# Fitting an antibody to an acidic carrier protein

The target, a bacterial acyl carrier protein, presents helices crowded with aspartate and glutamate, with a few hydrophobic side chains among them. A binder has to cover that surface while making up for the water that each buried carboxylate loses.

Target sequence: MVFEKVVKIIAEQLGVEDIASIKKETSLINDLEADSLDAVEIIMAIEDEFDVEIPDDEAEHFKNIGDIVTFVEKNL

Starting antibody Fv: VH: EVQLVESGGGLVQPKGSLKLSCAASGFKFKHKMMNWVRQAPGKGLEWVARINIKVKNYVTYYADSVKDRFTISRDDSQSMLYLQMNNLKTEDTAMYYCVRSFSGYWGQGTSVTVSS VL: DIQMTQSPASLSASVGETVTITCRASGNIRNRLAWFQQKQGKSPQLLVYNAKKLLDGVPSRFSGSGSGTQYSLKINSLQPEDFGSYYCQHLPRGPATFGGGTKLEIK

Modelled complex:
């Protein structure tokens, strides 16, 4: 599942222990307190995992993890 | 705050060996890829090596200039990054920087001089 | 492996001028490029990531542009603190490469 893999990447990169607390509505910056470099690292890790390209102008508009998952699912 | 403190530099003769260390604090070290980057005196930056995290099987990458001579390793329990440098050459003379992930956070560097 | 060709190698400019530094990749790097500033005797500091994104706290007079194999860093209205060396770096999953650097000196 794309969602489960995305959450695993995020939890690993940010050191989140309670993986179940991460929902589609969760924001990397606002809810998980990622800084801008953490976000870059996470996006690049997701691109590597799924072999997809996430353009900067698309990533700029992601509000939450659900937006990331939707983009990846559409571009597999 | 993120801190990366390199140590272990010094003067060494050609064909000698040296082991560099980097102490990390202020972040969850075990979840971040780590790199060594060097800069020869008066020259530009050169990426040297990268090591991934445990869940990626600690996969390593090396610049061609150091392959088979340098070994990057990490100790996640102590938040330490290492660079074992063997068969050193004069062209390995440089400031060596410990760098987190995709070059967002840098240490202050440790100086290595390879000279007769 | 991607090679990064940075130009010019050195550049003299006065305070208040606008300068542009360029970086060419040997293949398409899909905007996976960062720009760094290094002041004398200091570690490099990240200015721009993903070719065009300014790191928080970097003055808006800095801007990155480009795509594919051609990228630029533009510095509008140079300030005294902007003099130093600048590097581009390709940020791949594997081996990373830096451009050769640009030394920006006060005229």
């Amino acid at each position: 599942m794309v969602f489960e893999k995305v959450v695993k990447i995020i939890a690993e990169q940010l050191g989140v222990e309670d993986i179940a607390s991460i929902k589609k509505e969760t924001s990397l910056i606002n809810d998980l307190e990622a800084d801008s470099l953490d976000a870059v690292e996470i996006i690049m890790a997701i691109e590597d995992e799924f072999d997809v390209e996430i353009p900067d102008d698309e990533a700029e508009h992601f509000k939450n993890i659900g937006d990331i998952v939707t983009f990846v699912e559409k571009n597999l | 705050e993120v801190q990366l403190v390199e140590s272990g530099g010094g003067l060494v003769q050609p064909k000698g060996s040296l082991k560099l260390s980097c102490a990390a604090s202020g972040f969850k070290f075990k979840h971040k890829m780590m790199n060594w980057v060097r800069q020869a005196p008066g020259k530009g930056l050169e990426w040297v090596a990268r090591i991934n995290i445990k869940v990626k099987n600690y996969v390593t990458y090396y610049a061609d200039s150091v392959k088979d001579r340098f070994t990057i390793s990490r100790d996640d329990s102590q938040s330490m990054l290492y660079l074992q440098m063997n068969n050193l050459k004069t062209e390995d003379t440089a400031m060596y920087y410990c760098v987190r992930s995709f070059s967002g956070y840098w240490g202050q560097g440790t100086s290595v001089t390879v000279s007769s | 492996d991607i090679q990064m060709t940075q130009s010019p190698a050195s550049l003299s400019a006065s305070v208040g001028e606008t300068v542009t530094i360029t970086c060419r990749a040997s293949g398409n790097i899909r905007n996976r490029l960062a720009w760094f500033q290094q002041k004398q005797g200091k570690s490099p500091q990240l200015l721009v990531y993903n070719a065009k994104k300014l790191l928080d706290g970097v003055p808006s007079r800095f801007s990155g542009s480009g795509s594919g194999t051609q990228y630029s860093l533009k510095i509008n209205s140079l300030q005294p603190e902007d003099f130093g060396s600048y590097y581009c770096q390709h940020l791949p999953r594997g081996p990373a490469t830096f451009g050769g650097g640009t030394k920006l000196e006060i005229k």

All structures and binding outcomes here are computed, and none is measured. H: and L: mark the antibody's heavy and light chains, each numbered sequentially, and residues without a prefix belong to the target. Each candidate is built on the best design so far and compared with it.

## The rim around D48 and E49

The first candidate is H:K56T + L:R93Y. H:K56, in CDR-H2, forms a salt bridge with E49, while L:R93, in CDR-L3, lies against D48 and pairs with its charge. In complex with the target, this variant is predicted to have reduced affinity, and it is set aside. No reliable pose emerges. Removing positive charge beside neighbouring carboxylates may be the cost, but the edits cannot be judged separately.

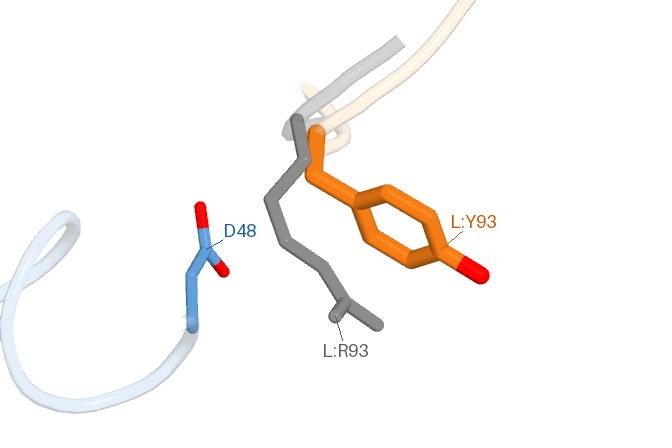
L:R93Y near D48, laid onto the earlier design's pose, with the old side chain gray, the new one orange and target residues blue. Only one of the repeated predictions is pictured each time, with dashes for its possible hydrogen bonds; the description keeps to bonds found in a majority of the models.

Next, H:K56R alone replaces the lysine that pairs with E49. With it in place, predicted binding stays about level, so the starting design remains the best so far. Arginine keeps the salt bridge, and some contacts shift elsewhere. Either positive side chain seems to serve here.

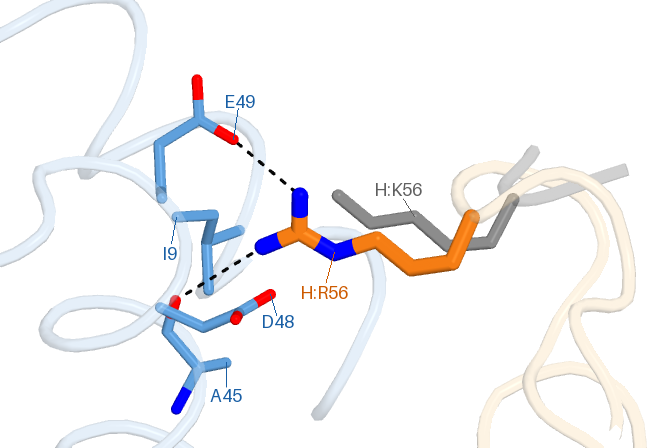
H:K56R with I9, A45, D48 and E49.

## The helix from L37 to M44

In H:F102K + L:R30N, the CDR-H3 phenylalanine being replaced rests on E41 and M44, and the CDR-L1 arginine only grazes E47, V52 and E53. The modelled interaction suffers, and the edits are dropped. The complex cannot be placed with confidence. Lysine may be a poor cover for methionine even with a glutamate nearby, though the lost arginine could also matter.

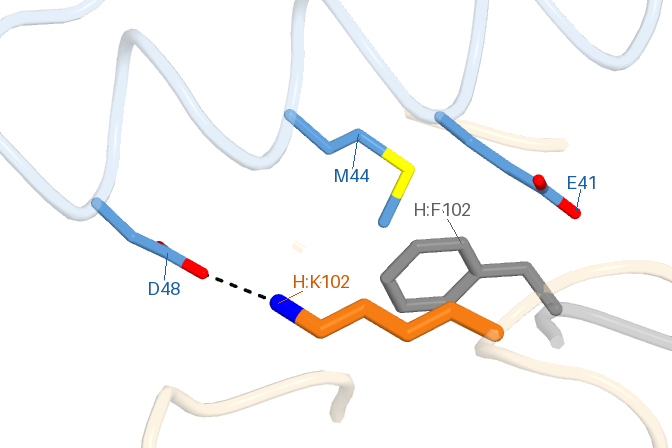
H:F102K with E41, M44 and D48.

H:K32G removes a CDR-H1 lysine that forms salt bridges with D38 and E41 and a hydrogen bond to the backbone of Q13. Against the best design so far, it lowers predicted affinity and is not kept. There is no dependable pose to inspect, but this edit stands alone, so the loss belongs to this position. Glycine probably leaves the carboxylates short of a partner and may also loosen the loop.

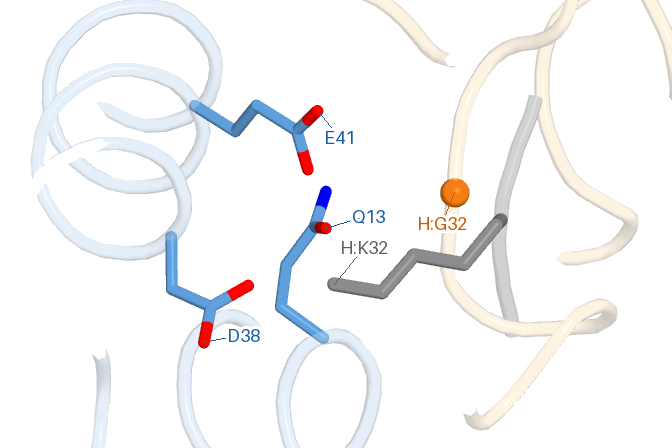
H:K32G with Q13, D38 and E41.

H:I53L + H:Y105F alters a CDR-H2 isoleucine with no steady target contact and a CDR-H3 tyrosine that hydrogen-bonds to D35 and lies against L37. As a result, computed affinity increases, and both edits carry forward. H:L53 just brushes E12 and Q13, and H:F105 has no lasting contact. Elsewhere, L:R30 pairs with E47, L:Y49 hydrogen-bonds to S36 and L:N50 settles on V40, while H:K32 loses Q13 and H:R100 loses D38. The edited residues' own contacts do not explain the gain, which may reflect a small reseating of the antibody.

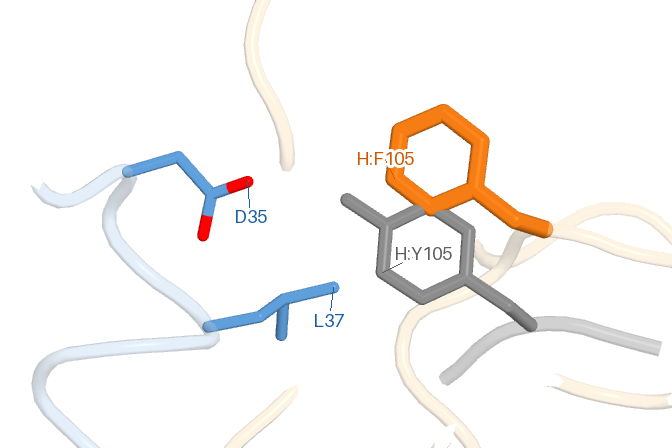
H:Y105F with D35 and L37.

H:K32D + H:S101Y changes the lysine paired with D38 and a CDR-H3 serine that hydrogen-bonds to E41. The change is predicted to be strongly affinity-reducing and is discarded. No convincing pose results. Aspartate would likely repel D38, and tyrosine may not fit where serine reaches E41, so either could be responsible.

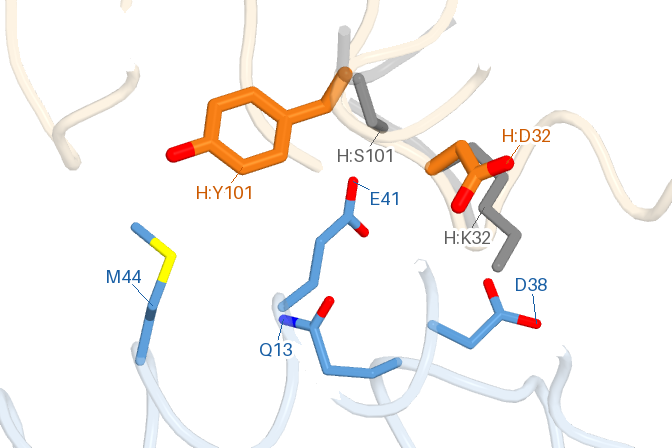
H:K32D + H:S101Y, laid onto the earlier design's pose, with Q13, D38, E41 and M44.

## The flanks, from E12 to E60

H:V55A + L:R93L replaces a CDR-H2 valine resting on E12 and the arginine that now lies along M44, A45 and D48, still forming its salt bridge with D48. With these edits in place, predicted binding rises, and this becomes the best design so far. H:A55 still touches E12, L:L93 sits on M44 and D48, and H:K28 gains a hydrogen bond to the backbone of L14. The salt bridge from L:R93 is thus dispensable in this setting. Leucine may suit the neighbouring methionine, although the smaller residue at H:55 could equally account for the gain.

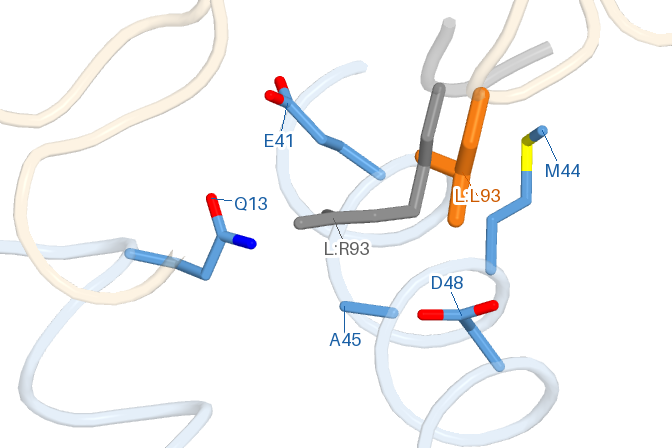
L:R93L with Q13, E41, M44, A45 and D48.

H:H31K + L:K53N edits both ends of the site. H:H31, in CDR-H1, hydrogen-bonds to the backbone of E12 and lies against E12 and G15, while L:K53, in CDR-L2, rests on E60. The computed interaction suffers badly, and neither edit stays. The pose is too uncertain to read. A flexible lysine may fail to reproduce the close fit of the histidine ring against the backbone, but the asparagine's share is unknown.

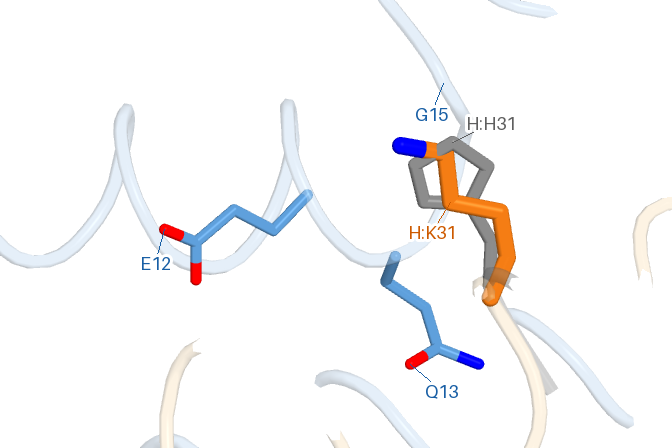
H:H31K with E12, Q13 and G15.

## The M44 patch and its acidic neighbours

H:F102K + L:R30N returns on the updated design. H:F102 now covers V40 as well as E41 and M44, and L:R30 forms salt bridges with E47 and E53. With the best design so far as the baseline, the pair sharply lowers predicted affinity and is again left out. It still yields no trustworthy pose. Both original residues now do more at the interface, which may be why the penalty is larger.

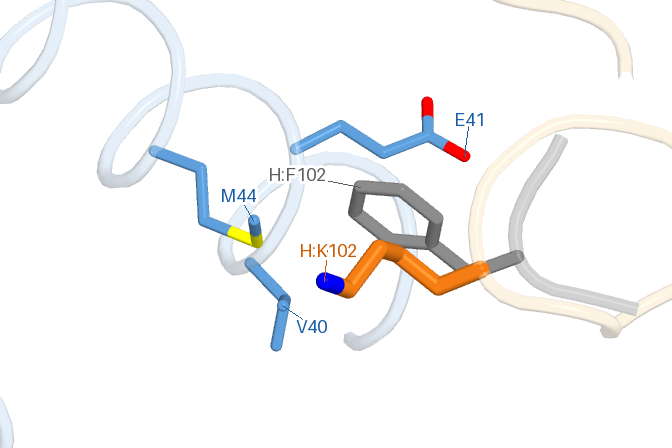
H:F102K with V40, E41 and M44.

H:F102L + L:K53H changes the same phenylalanine over V40, E41 and M44, along with the lysine resting on E60. Modelled affinity increases as a result, and both edits are kept. H:L102 covers the same residues, H-bonding to D56 comes from the new L:H53, and its neighbour L:K52 gains a salt bridge with E60. Leucine plausibly preserves the nonpolar cover with less bulk, while CDR-L2 finds partners for both carboxylates. Either effect could drive the improvement.

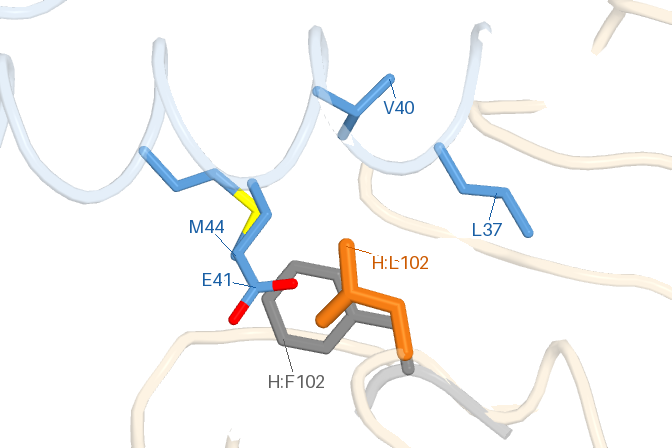
H:F102L with L37, V40, E41 and M44.

L:R30Y + L:R32G replaces both CDR-L1 arginines. L:R30 pairs with E47 and E53, and L:R32 pairs with E47 while leaning on M44. For the complex, this is predicted to be a large affinity-reducing change, and it goes no further. No confident arrangement is found. The likely cause is that this acidic cluster loses its countercharge, since neither tyrosine nor glycine can form a salt bridge.

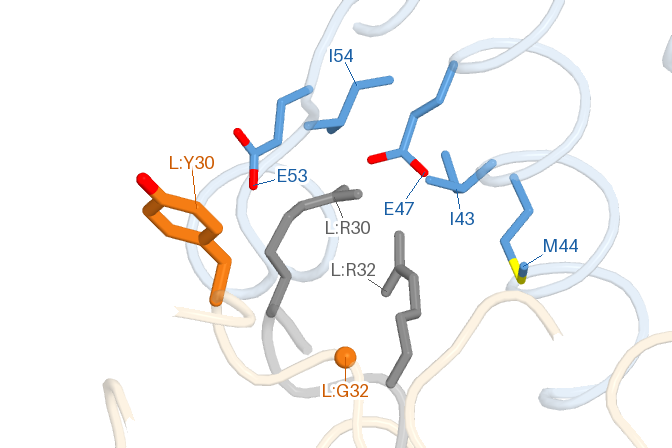
L:R30Y + L:R32G with I43, M44, E47, E53 and I54.

## CDR-H3 and its surroundings

H:S103G trims a CDR-H3 serine that has no steady contact with the target. With it in place, computed binding rises, and the glycine carries forward. It makes no steady contact either, and L:R32 loses its packing on M44, so the contacts offer no explanation. Glycine may let the loop adopt a more comfortable backbone shape beside H:L102.

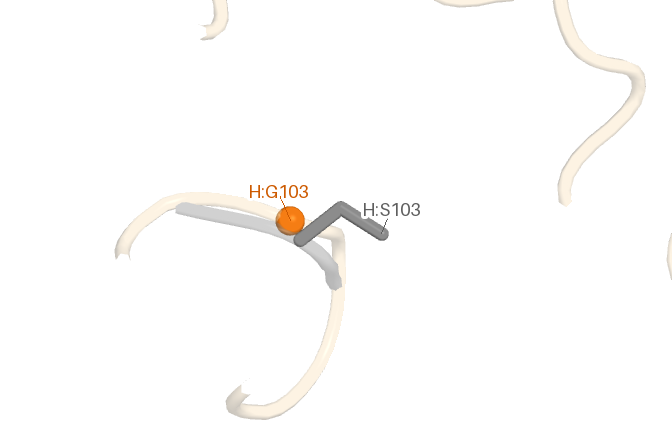
H:S103G, with no target residue close enough to be drawn.

H:K32H + H:L102F replaces the lysine paired with D38 and the leucine over V40, E41 and M44. The predicted interaction suffers, so both are rejected. H:H32 only skims D38 and E41, and H:F102 touches E41 and M44 but misses V40. L:R32 regains M44, while H:K28 loses its bond to L14. Histidine is shorter than lysine and mostly neutral, so the lost salt bridge is a plausible cause that agrees with the glycine and aspartate results. The phenylalanine may contribute too.

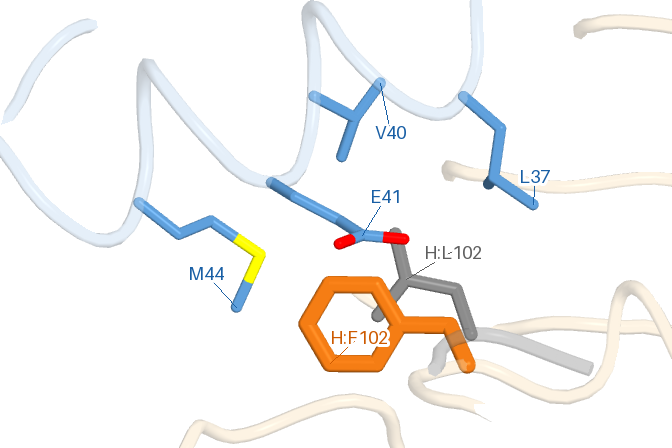
H:L102F with L37, V40, E41 and M44.

H:M33I + H:L102W changes a CDR-H1 methionine that scarcely reaches E41 and, again, the leucine on V40, E41 and M44. Relative to the best design so far, it greatly lowers modelled affinity and is not adopted. H:I33 has no steady contact, while H:W102 touches the same residues as leucine. L:R32 picks up M44 and L:H53 picks up E60, but L:N50 leaves V40 and H:K28 leaves L14. The large ring may push its neighbours out of place, or the branched isoleucine may disturb the antibody's own packing.

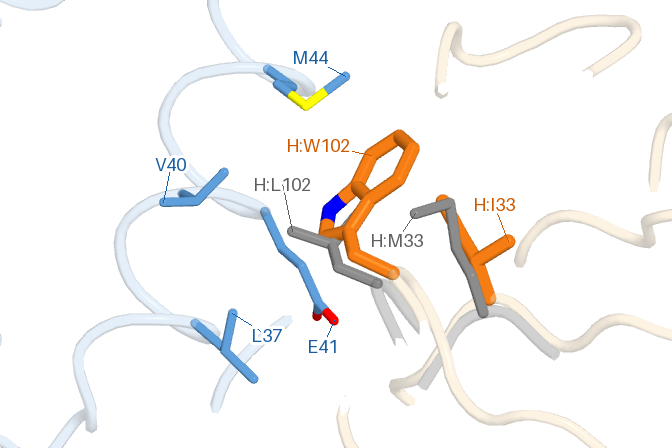
H:M33I + H:L102W with L37, V40, E41 and M44.

H:G104N + L:K52Y alters a CDR-H3 glycine in faint contact with L37 and the CDR-L2 lysine paired with E60. As a result, predicted affinity decreases, and the edits are not retained. H:N104 does rest on L37, but L:Y52 has no stable contact with the target. The added packing probably fails to repay the lost salt bridge, and replacing glycine may also strain the loop.

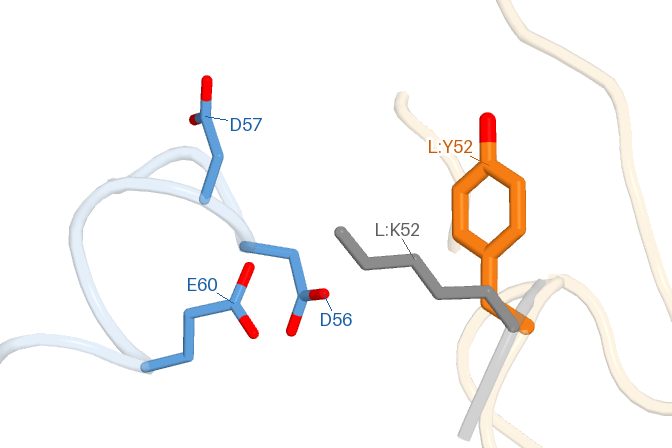
L:K52Y with D56, D57 and E60.

## The whole interface

The best design overall is the candidate that added H:S103G, and it also carries H:I53L, H:V55A, H:F102L, H:Y105F, L:K53H and L:R93L. It is predicted to bind far better than the start, with a confidently modelled interface.

Final antibody Fv: VH: EVQLVESGGGLVQPKGSLKLSCAASGFKFKHKMMNWVRQAPGKGLEWVARINLKAKNYVTYYADSVKDRFTISRDDSQSMLYLQMNNLKTEDTAMYYCVRSLGGFWGQGTSVTVSS VL: DIQMTQSPASLSASVGETVTITCRASGNIRNRLAWFQQKQGKSPQLLVYNAKHLLDGVPSRFSGSGSGTQYSLKINSLQPEDFGSYYCQHLPLGPATFGGGTKLEIK

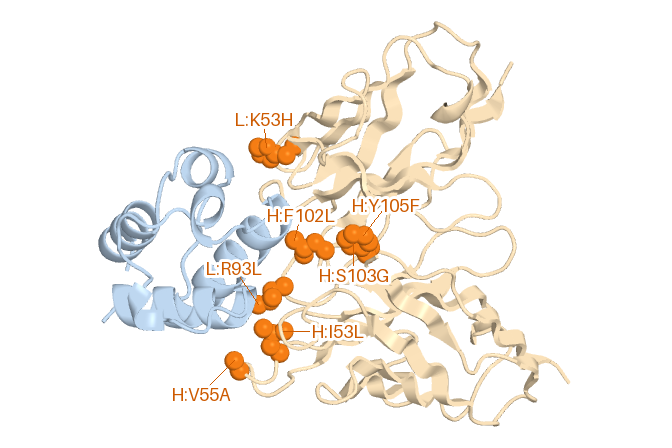
The whole final complex, with the target pale blue, the binder pale orange and side chains that differ from the start as orange spheres.

The predictions favor a nonpolar centre ringed by well-placed positive charges. At the centre, a medium-sized hydrophobic side chain, H:L102, covers V40, E41 and M44. L:L93 adjoins M44, and L:L46, L:Y49 and L:L55 surround L37.

Around it, the clearest preference is for lysine at H:32, facing D38. The predictions also favor keeping L:R30 and L:R32 at the E47 and E53 cluster, L:K52 at E60, and lysine or arginine at H:56 near D48 and E49. H:H31, H:S101 and L:H53 supply hydrogen bonds to the E12 backbone, E41 and D56, and glycine is preferred to serine at H:103.

The predictions argue against neutral or acidic residues at H:32, stripping the CDR-L1 arginines, and lysine or tryptophan at H:102, though most of that evidence comes from paired edits. Positive charge is not needed everywhere, since improved candidates give it up at L:93 and L:53. It appears most useful where it reaches a carboxylate and leaves the hydrophobic patch to nonpolar side chains.